Biochemist: The target is a GNAT family protein from Alicyclobacillaceae.

Target sequence: MHHNDKFSVSTTLRDNPLEFYPLSFSLLLQMHTTYCEDPTWPKQWVTLEHMSEWFLGLEFDRAAAIAEAFAIFMGGKLLGLAHIHLMPPAPNTRDGSMTCIEGGTYLLPEARGNGWNPLLKRRLLRIAFQDMAADATLFFVPIHHTQARKAWDKLPEHGCLLEAQRRDHTSPPRFPEDLFLRYLRRRQFETGESFALYTVNRHQFQQAWR

Starting minibinder: TKAEEFREAFDEFIDAAKELKRALNGTSASPDDFTPEQRELLEKLDRAHEKYLRLLREIDRRE

Backbone model:
Amino acid sequence: MHHNDKFSVSTTLRDNPLEFYPLSFSLLLQMHTTYCEDPTWPKQWVTLEHMSEWFLGLEFDRAAAIAEAFAIFMGGKLLGLAHIHLMPPAPNTRDGSMTCIEGGTYLLPEARGNGWNPLLKRRLLRIAFQDMAADATLFFVPIHHTQARKAWDKLPEHGCLLEAQRRDHTSPPRFPEDLFLRYLRRRQFETGESFALYTVNRHQFQQAWR
Amino acid sequence: TKAEEFREAFDEFIDAAKELKRALNGTSASPDDFTPEQRELLEKLDRAHEKYLRLLREIDRRE
Repeated sequence: MHHNDKFSVSTTLRDNPLEFYPLSFSLLLQMHTTYCEDPTWPKQWVTLEHMSEWFLGLEFDRAAAIAEAFAIFMGGKLLGLAHIHLMPPAPNTRDGSMTCIEGGTYLLPEARGNGWNPLLKRRLLRIAFQDMAADATLFFVPIHHTQARKAWDKLPEHGCLLEAQRRDHTSPPRFPEDLFLRYLRRRQFETGESFALYTVNRHQFQQAWR
Repeated sequence: TKAEEFREAFDEFIDAAKELKRALNGTSASPDDFTPEQRELLEKLDRAHEKYLRLLREIDRRE
């Protein structure tokens, strides 16, 4: 079994009622059919071709134990999706020894505003830091997704990196911010979209997110 | 060529996904509640999925 057991689907944490199941393409396809016109539907899933490319890439990375995606349930009811992925080394960095895990979440419109987001983020952080030995977990949020960014303001201690705020600084960024900035720029170049990069390091996780 | 094999396998997966999407017709039915037609199309999609992954393993990694 190349799909490893550390991402087990049916495991429910004692203090977290969310149920994580492996994401299937048929479920993703059904969600696309219903939710693709939601303004916050992820751009990597806008077209069937994009969604298929993303999912097939995920399945390859899942077999290598560097990625996973989940369907999120509560009491048998679908609430949304989550995914994690090991970040590749940034080009031309001498500090690429840091293990960074990207996290991503999508809550259905009807599941929002019910307090699920903090529980979902905590569960993903536990997987990243405890099961994948992350040094940092990264979340890319499009700059104009104001509700998602406001939701981050309510979460425990974290970092937030915006390239526009960096333009006014004359000092070069220091590790690990220089690494995070390289990831942010790479993502913005690849997608043509501007992001806020939210970060949680291991110390923050241990002190504020447990 | 290998690039042609990947494109062909990807197109086959996309075609299967299009067929299933049309058969779902905007419903949010659970896979447990699929009609026989929908289940058959899901199985076709699963076969195309496995075919693509097998090709990818042959190029990048052994089994």

Structural biologist: All the structures and binding effects here come from computation, not measurement.

Biochemist: The first trial is I14L + L56R. In the binder's first helix, I14 touches target E49, and in its second, L56 touches target F60. Is this bad news for binding?

Structural biologist: No, predicted binding rises greatly, so this becomes the baseline. L14 reaches target L48 as well as E49, and R56 stays against F60. Binder F10 also gains target E49, and binder K21 gains H32. Leucine may seat the helix better, and arginine may suit the acidic surroundings, but their contributions can't be separated.

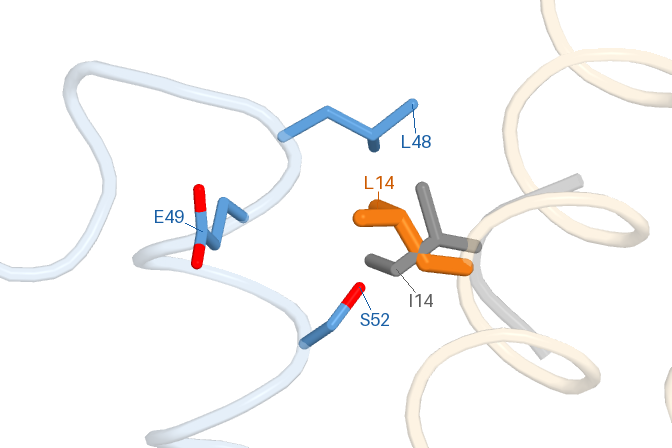
I14L beside target L48, E49 and S52, with the old side chain gray, the new one orange and target residues blue. Each close-up shows one of several predicted models, with close polar atoms joined by dashes; the text follows the consensus of the predictions, so the two can differ.

Biochemist: Binder L20, in the first helix, rests on target L29, while loop residue T27 grazes target Q30. What does L20I + T27V do to the strength of the complex?

Structural biologist: It weakens it considerably in the model. Both new residues keep those contacts, though binder K21 loses target H32. Isoleucine's branching near the backbone or the loss of threonine's hydroxyl could matter, but the contacts hardly explain such a drop.

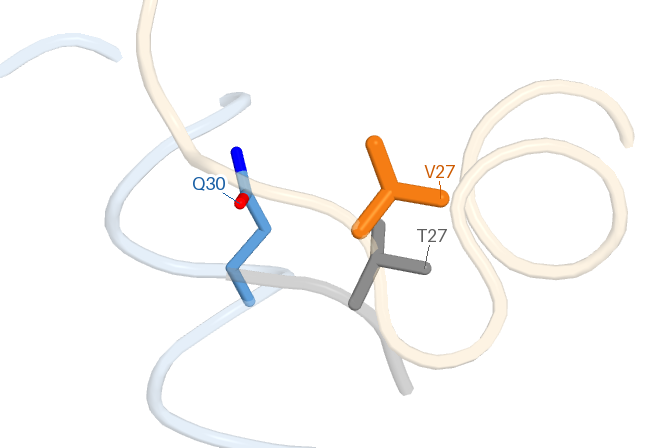
T27V next to target Q30.

Biochemist: Does L20F, at that same contact with target L29, bind more tightly than the baseline?

Structural biologist: No, less tightly, by prediction. The ring touches target S26 as well as L29, so extra contact is no guarantee. Leucine's smaller, more flexible shape probably fits better.

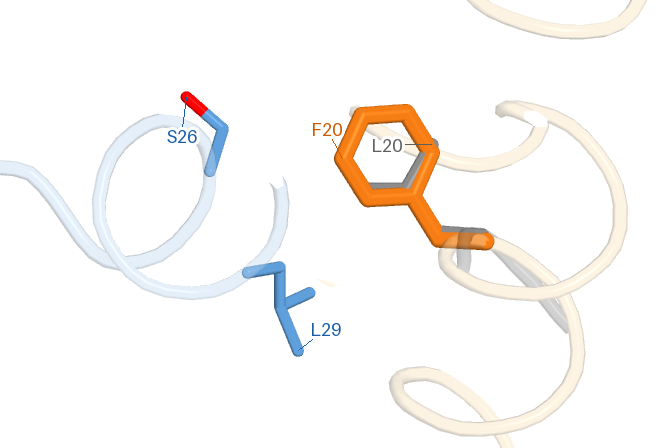
L20F with target S26 and L29.

Biochemist: In the first helix, F10 lies across target E49, S52, E53 and L56, and L14 meets target L48 and E49. What is the expected outcome of F10K + L14K?

Structural biologist: Probably much diminished binding. K10 forms a salt bridge with target E53, and K14 with E49 and E53, but the old contacts with L48 and L56 vanish. Binder A17 loses L48 too. Exposed charge pairs seem a poor substitute for hydrophobic packing.

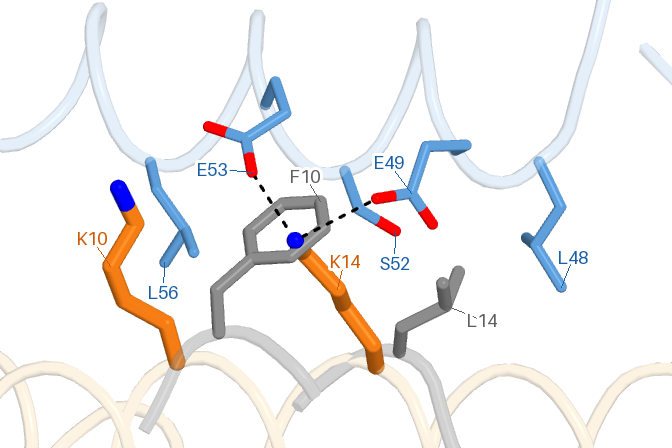
F10K and L14K facing target L48, E49, S52, E53 and L56.

Biochemist: Binder F13, in the first helix, sits against target F25, S52 and L56. In the second, Y52 touches target L56, and R56 touches F60. F13M + Y52F + R56E: keep or toss?

Structural biologist: Toss; predicted binding is far worse, and the model can't place the binder reliably. Losing an aromatic ring, dropping a hydroxyl or putting negative charge near an acidic surface could each contribute.

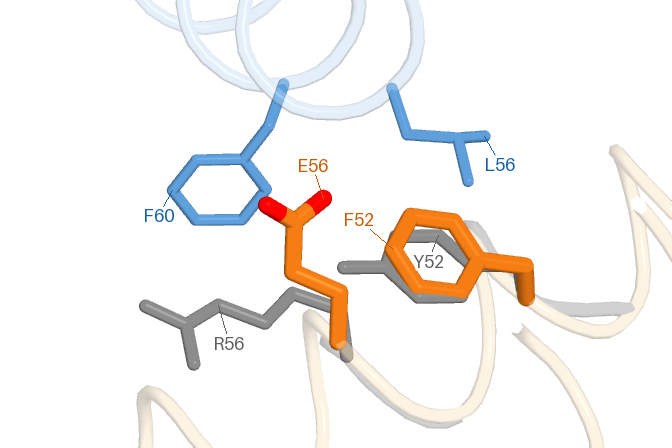
R56E and Y52F near target L56 and F60, with the variant overlaid on the earlier design's pose.

Biochemist: I'm deciding whether to order L20E, which replaces the leucine resting on target L29. Is it better or worse than the baseline?

Structural biologist: Much worse, the prediction says, with no trustworthy binding arrangement. Pressing a carboxylate against a hydrophobic side chain likely costs it favorable contact with water.

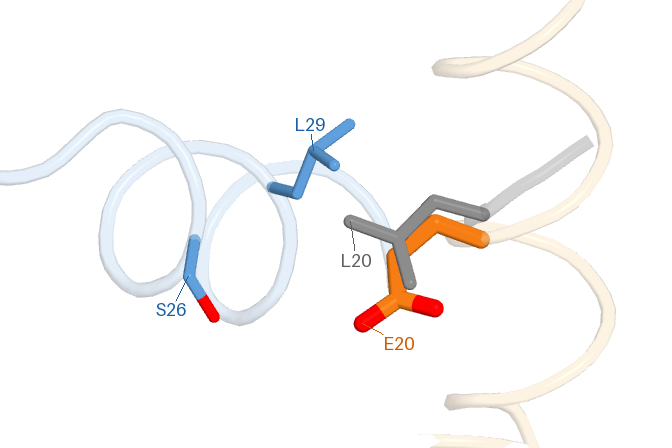
L20E near target S26 and L29.

Biochemist: F10V + G26A changes the binder's ring over target E49, S52, E53 and L56, plus a loop glycine that brushes target T33. Does binding suffer?

Structural biologist: Yes, predicted binding suffers badly, and the binder's placement becomes uncertain. Valine may be too short to cover that patch, or the loop may need glycine's backbone freedom.

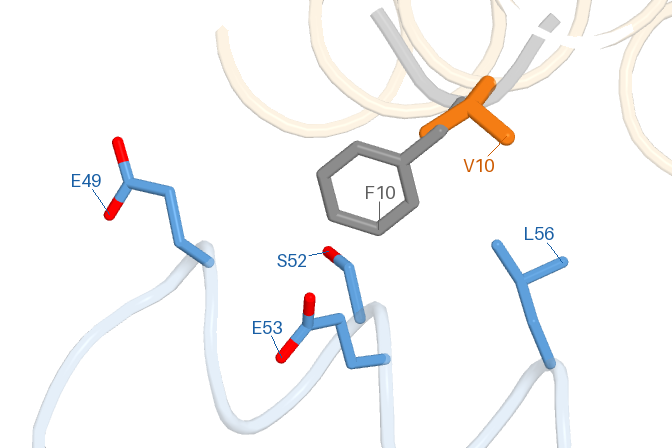
F10V opposite target E49, S52, E53 and L56.

Biochemist: Binder A29, in the loop, hydrogen-bonds to target Q30 through the backbone, and D60, ending the second helix, only skims target F60. How does A29L + D60L affect the complex?

Structural biologist: It is predicted to weaken it. The new loop leucine leans on Q30, but the backbone bond is no longer seen, and L60 finds no lasting partner. The pair may give up a polar interaction while leaving hydrophobic surface exposed.

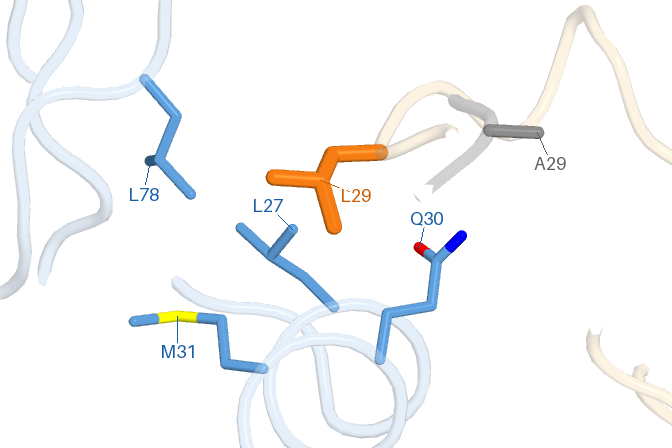
A29L among target L27, Q30, M31 and L78, with the old binder overlaid on the new pose.

Biochemist: Binder K21, in the first helix, touches target L29 and H32. In the loop, N25 has no regular partner, and A29 has its backbone bond to target Q30. Does K21H + N25Q + A29Y bind more tightly?

Structural biologist: Yes, more tightly in the model, making it the new baseline. H21 nestles among target L29, H32, T33 and L48 and hydrogen-bonds to H32, while Q25 just reaches T33. Y29 lies against target L27, Q30, M31 and L78 and hydrogen-bonds to Y35. Binder S28 adds a backbone bond to Q30, though binder A17 trades target L48 for L29 and binder H49 loses F55. Rings that both pack and hydrogen-bond plausibly suit this partly polar patch, but no single mutation can take the credit.

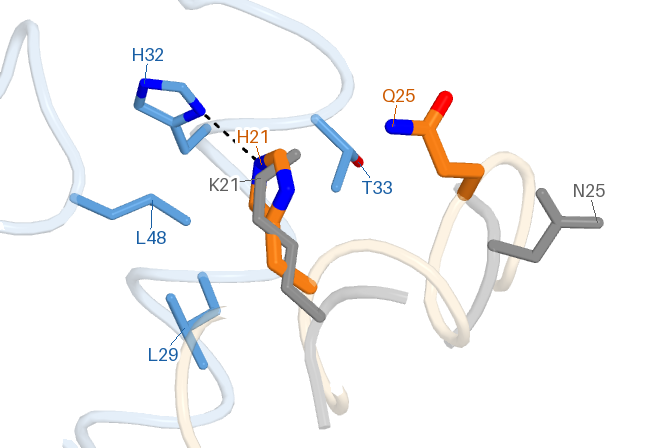
K21H and N25Q beside target L29, H32, T33 and L48.

Biochemist: Binder H49, in the second helix, touches target E59. What should I expect from H49K?

Structural biologist: Probably improved binding, so it joins the baseline. K49 lies along target L56 and E59 and forms a salt bridge with E59. Binder L53, R57 and D60 gain contacts around target E59 and F60, while binder A17 loses target L29 and binder F34 loses Q30. Lysine likely helps by adding a complementary charge without displacing a large hydrophobic residue.

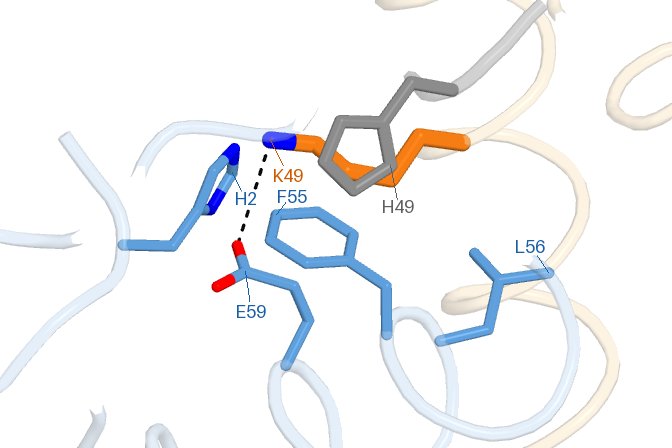
H49K with target H2, F55, L56 and E59.

Biochemist: Binder L20 now touches target S26 and L29, and loop residue S30 grazes target Q30. Keep or toss L20F + S30D?

Structural biologist: Toss; computed binding worsens. F20 has the same partners as leucine, and D30 has no consistent one. Binder H21, Q25 and K49 lose packing with target H32, T33 and E59, respectively. Given its earlier result alone, I suspect the bulky phenylalanine.

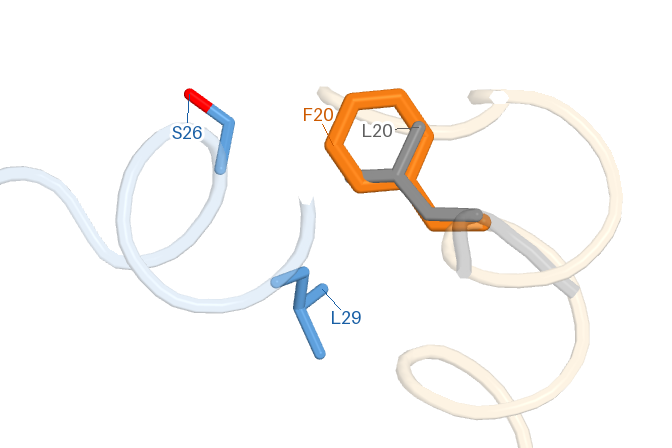
L20F against target S26 and L29.

Biochemist: Binder A17, in the first helix, touches target F25. Loop residue Y29, as now modelled, contacts target S26, L27 and Q30, with a hydrogen bond to S24 and a backbone bond to Q30. Would A17D + Y29L be a better or worse order than the baseline?

Structural biologist: Worse; predicted binding drops sharply, and no convincing pose emerges. Aspartate would put a charge against the F25 ring, and leucine lacks tyrosine's flat face and hydroxyl. Either could be responsible.

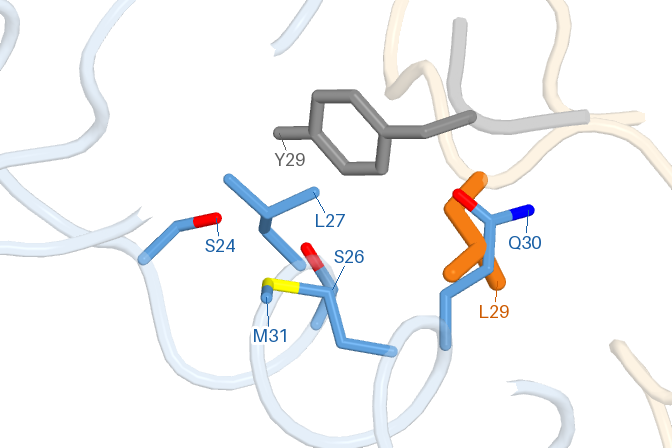
Y29L near target S24, S26, L27, Q30 and M31, with the variant superimposed on the earlier design's pose.

Biochemist: Binder S30 brushes target Q30, and E40, in the second helix, has no stable target contact. Is S30D + E40R bad news?

Structural biologist: No, the prediction is roughly neutral, and the baseline stands. Neither new residue engages the target, which probably explains why the charge changes are tolerated.

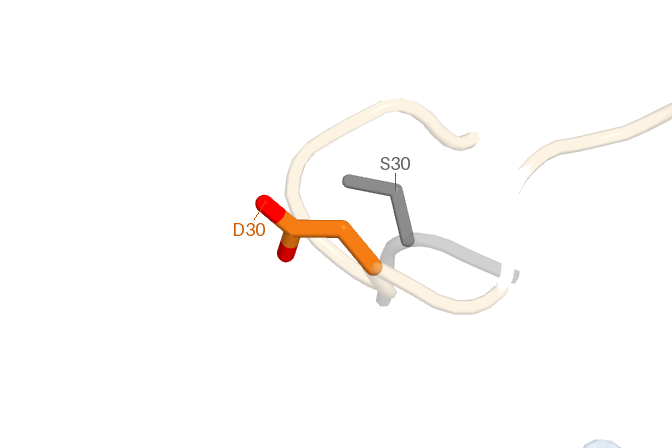
S30D, with no target residue close enough to draw.

Biochemist: What does S30D alone, at that light touch on target Q30, do to the complex's strength?

Structural biologist: Nothing notable in the model, so it isn't kept. D30 loses that touch, and binder L24 picks up target L29. This supports blaming L20F for the earlier paired decline.

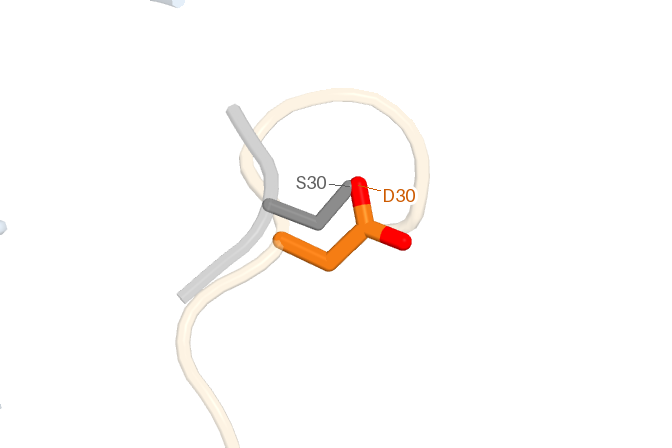
S30D, shown without target residues because none is near enough.

Biochemist: S30D + R39K pairs that marginal loop position with a second-helix arginine lacking any firm target contact. Is binding tighter?

Structural biologist: No, it is predicted to be about as tight, so the baseline stays. Neither new residue holds the target. Binder H21 swaps packing for a hydrogen bond at target T33, and binder Y29 reaches L78, apparently to little net effect.

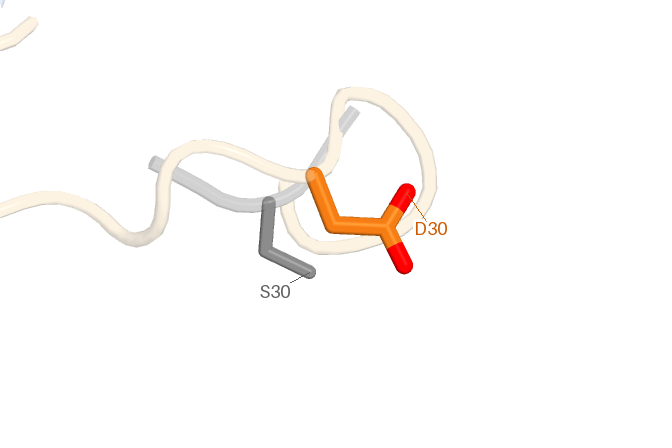
S30D, with no target residue within drawing range.

Biochemist: Binder R57, in the second helix, rests on target F60, and S30 still skims target Q30. What is the expected outcome of S30D + R57A?

Structural biologist: Probably unchanged binding, and it isn't carried forward. D30 again has no partner, and A57 scarcely reaches F60. That arginine contact seems dispensable, perhaps because neighboring binder residues also cover the ring.

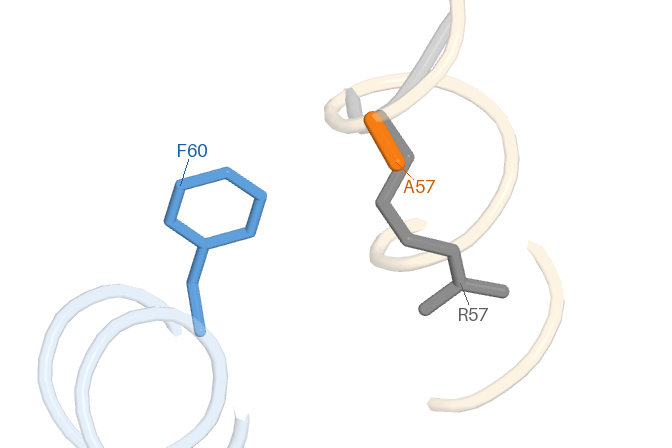
R57A beside target F60.

Biochemist: Which design is best overall?

Structural biologist: The one carrying I14L + K21H + N25Q + A29Y + H49K + L56R. Its modelled interface is confident, and its predicted binding is far better than the starting design's.

Final sequence: TKAEEFREAFDEFLDAAKELHRALQGTSYSPDDFTPEQRELLEKLDRAKEKYLRLRREIDRRE

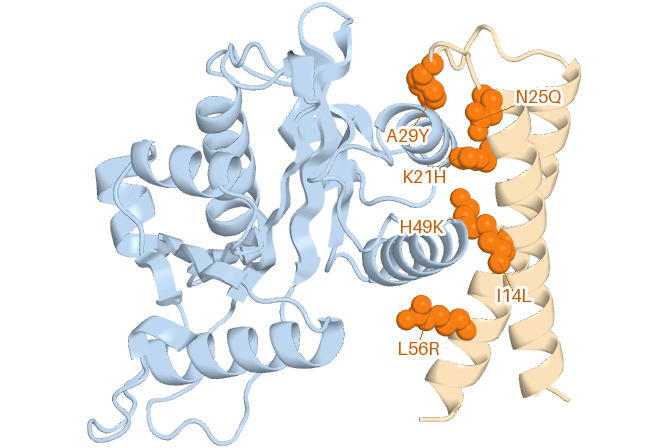
The whole final complex, with the target pale blue, the binder pale orange and side chains that differ from the start as orange spheres.

Biochemist: So what does this target want from a binder?

Structural biologist: The predictions favor a hydrophobic first-helix face against target F25, L29, L48 and L56: aromatic F10 and F13, leucines at 14 and 20, and small A17. Toward the loop, they favor polar rings, with binder H21 at target H32 and binder Y29 by target L27 and Q30. On the second helix, they favor positive charge, with K49 pairing with target E59 and R56 beside F60. Only L20 and K49 are backed by single mutations; the rest is inferred from combinations.

Binder positions 30, 39, 40 and 57 appear tolerant. The predictions argue against larger, beta-branched or acidic replacements for L20, against shrinking the aromatics, and against charges in the hydrophobic face, even when they form salt bridges.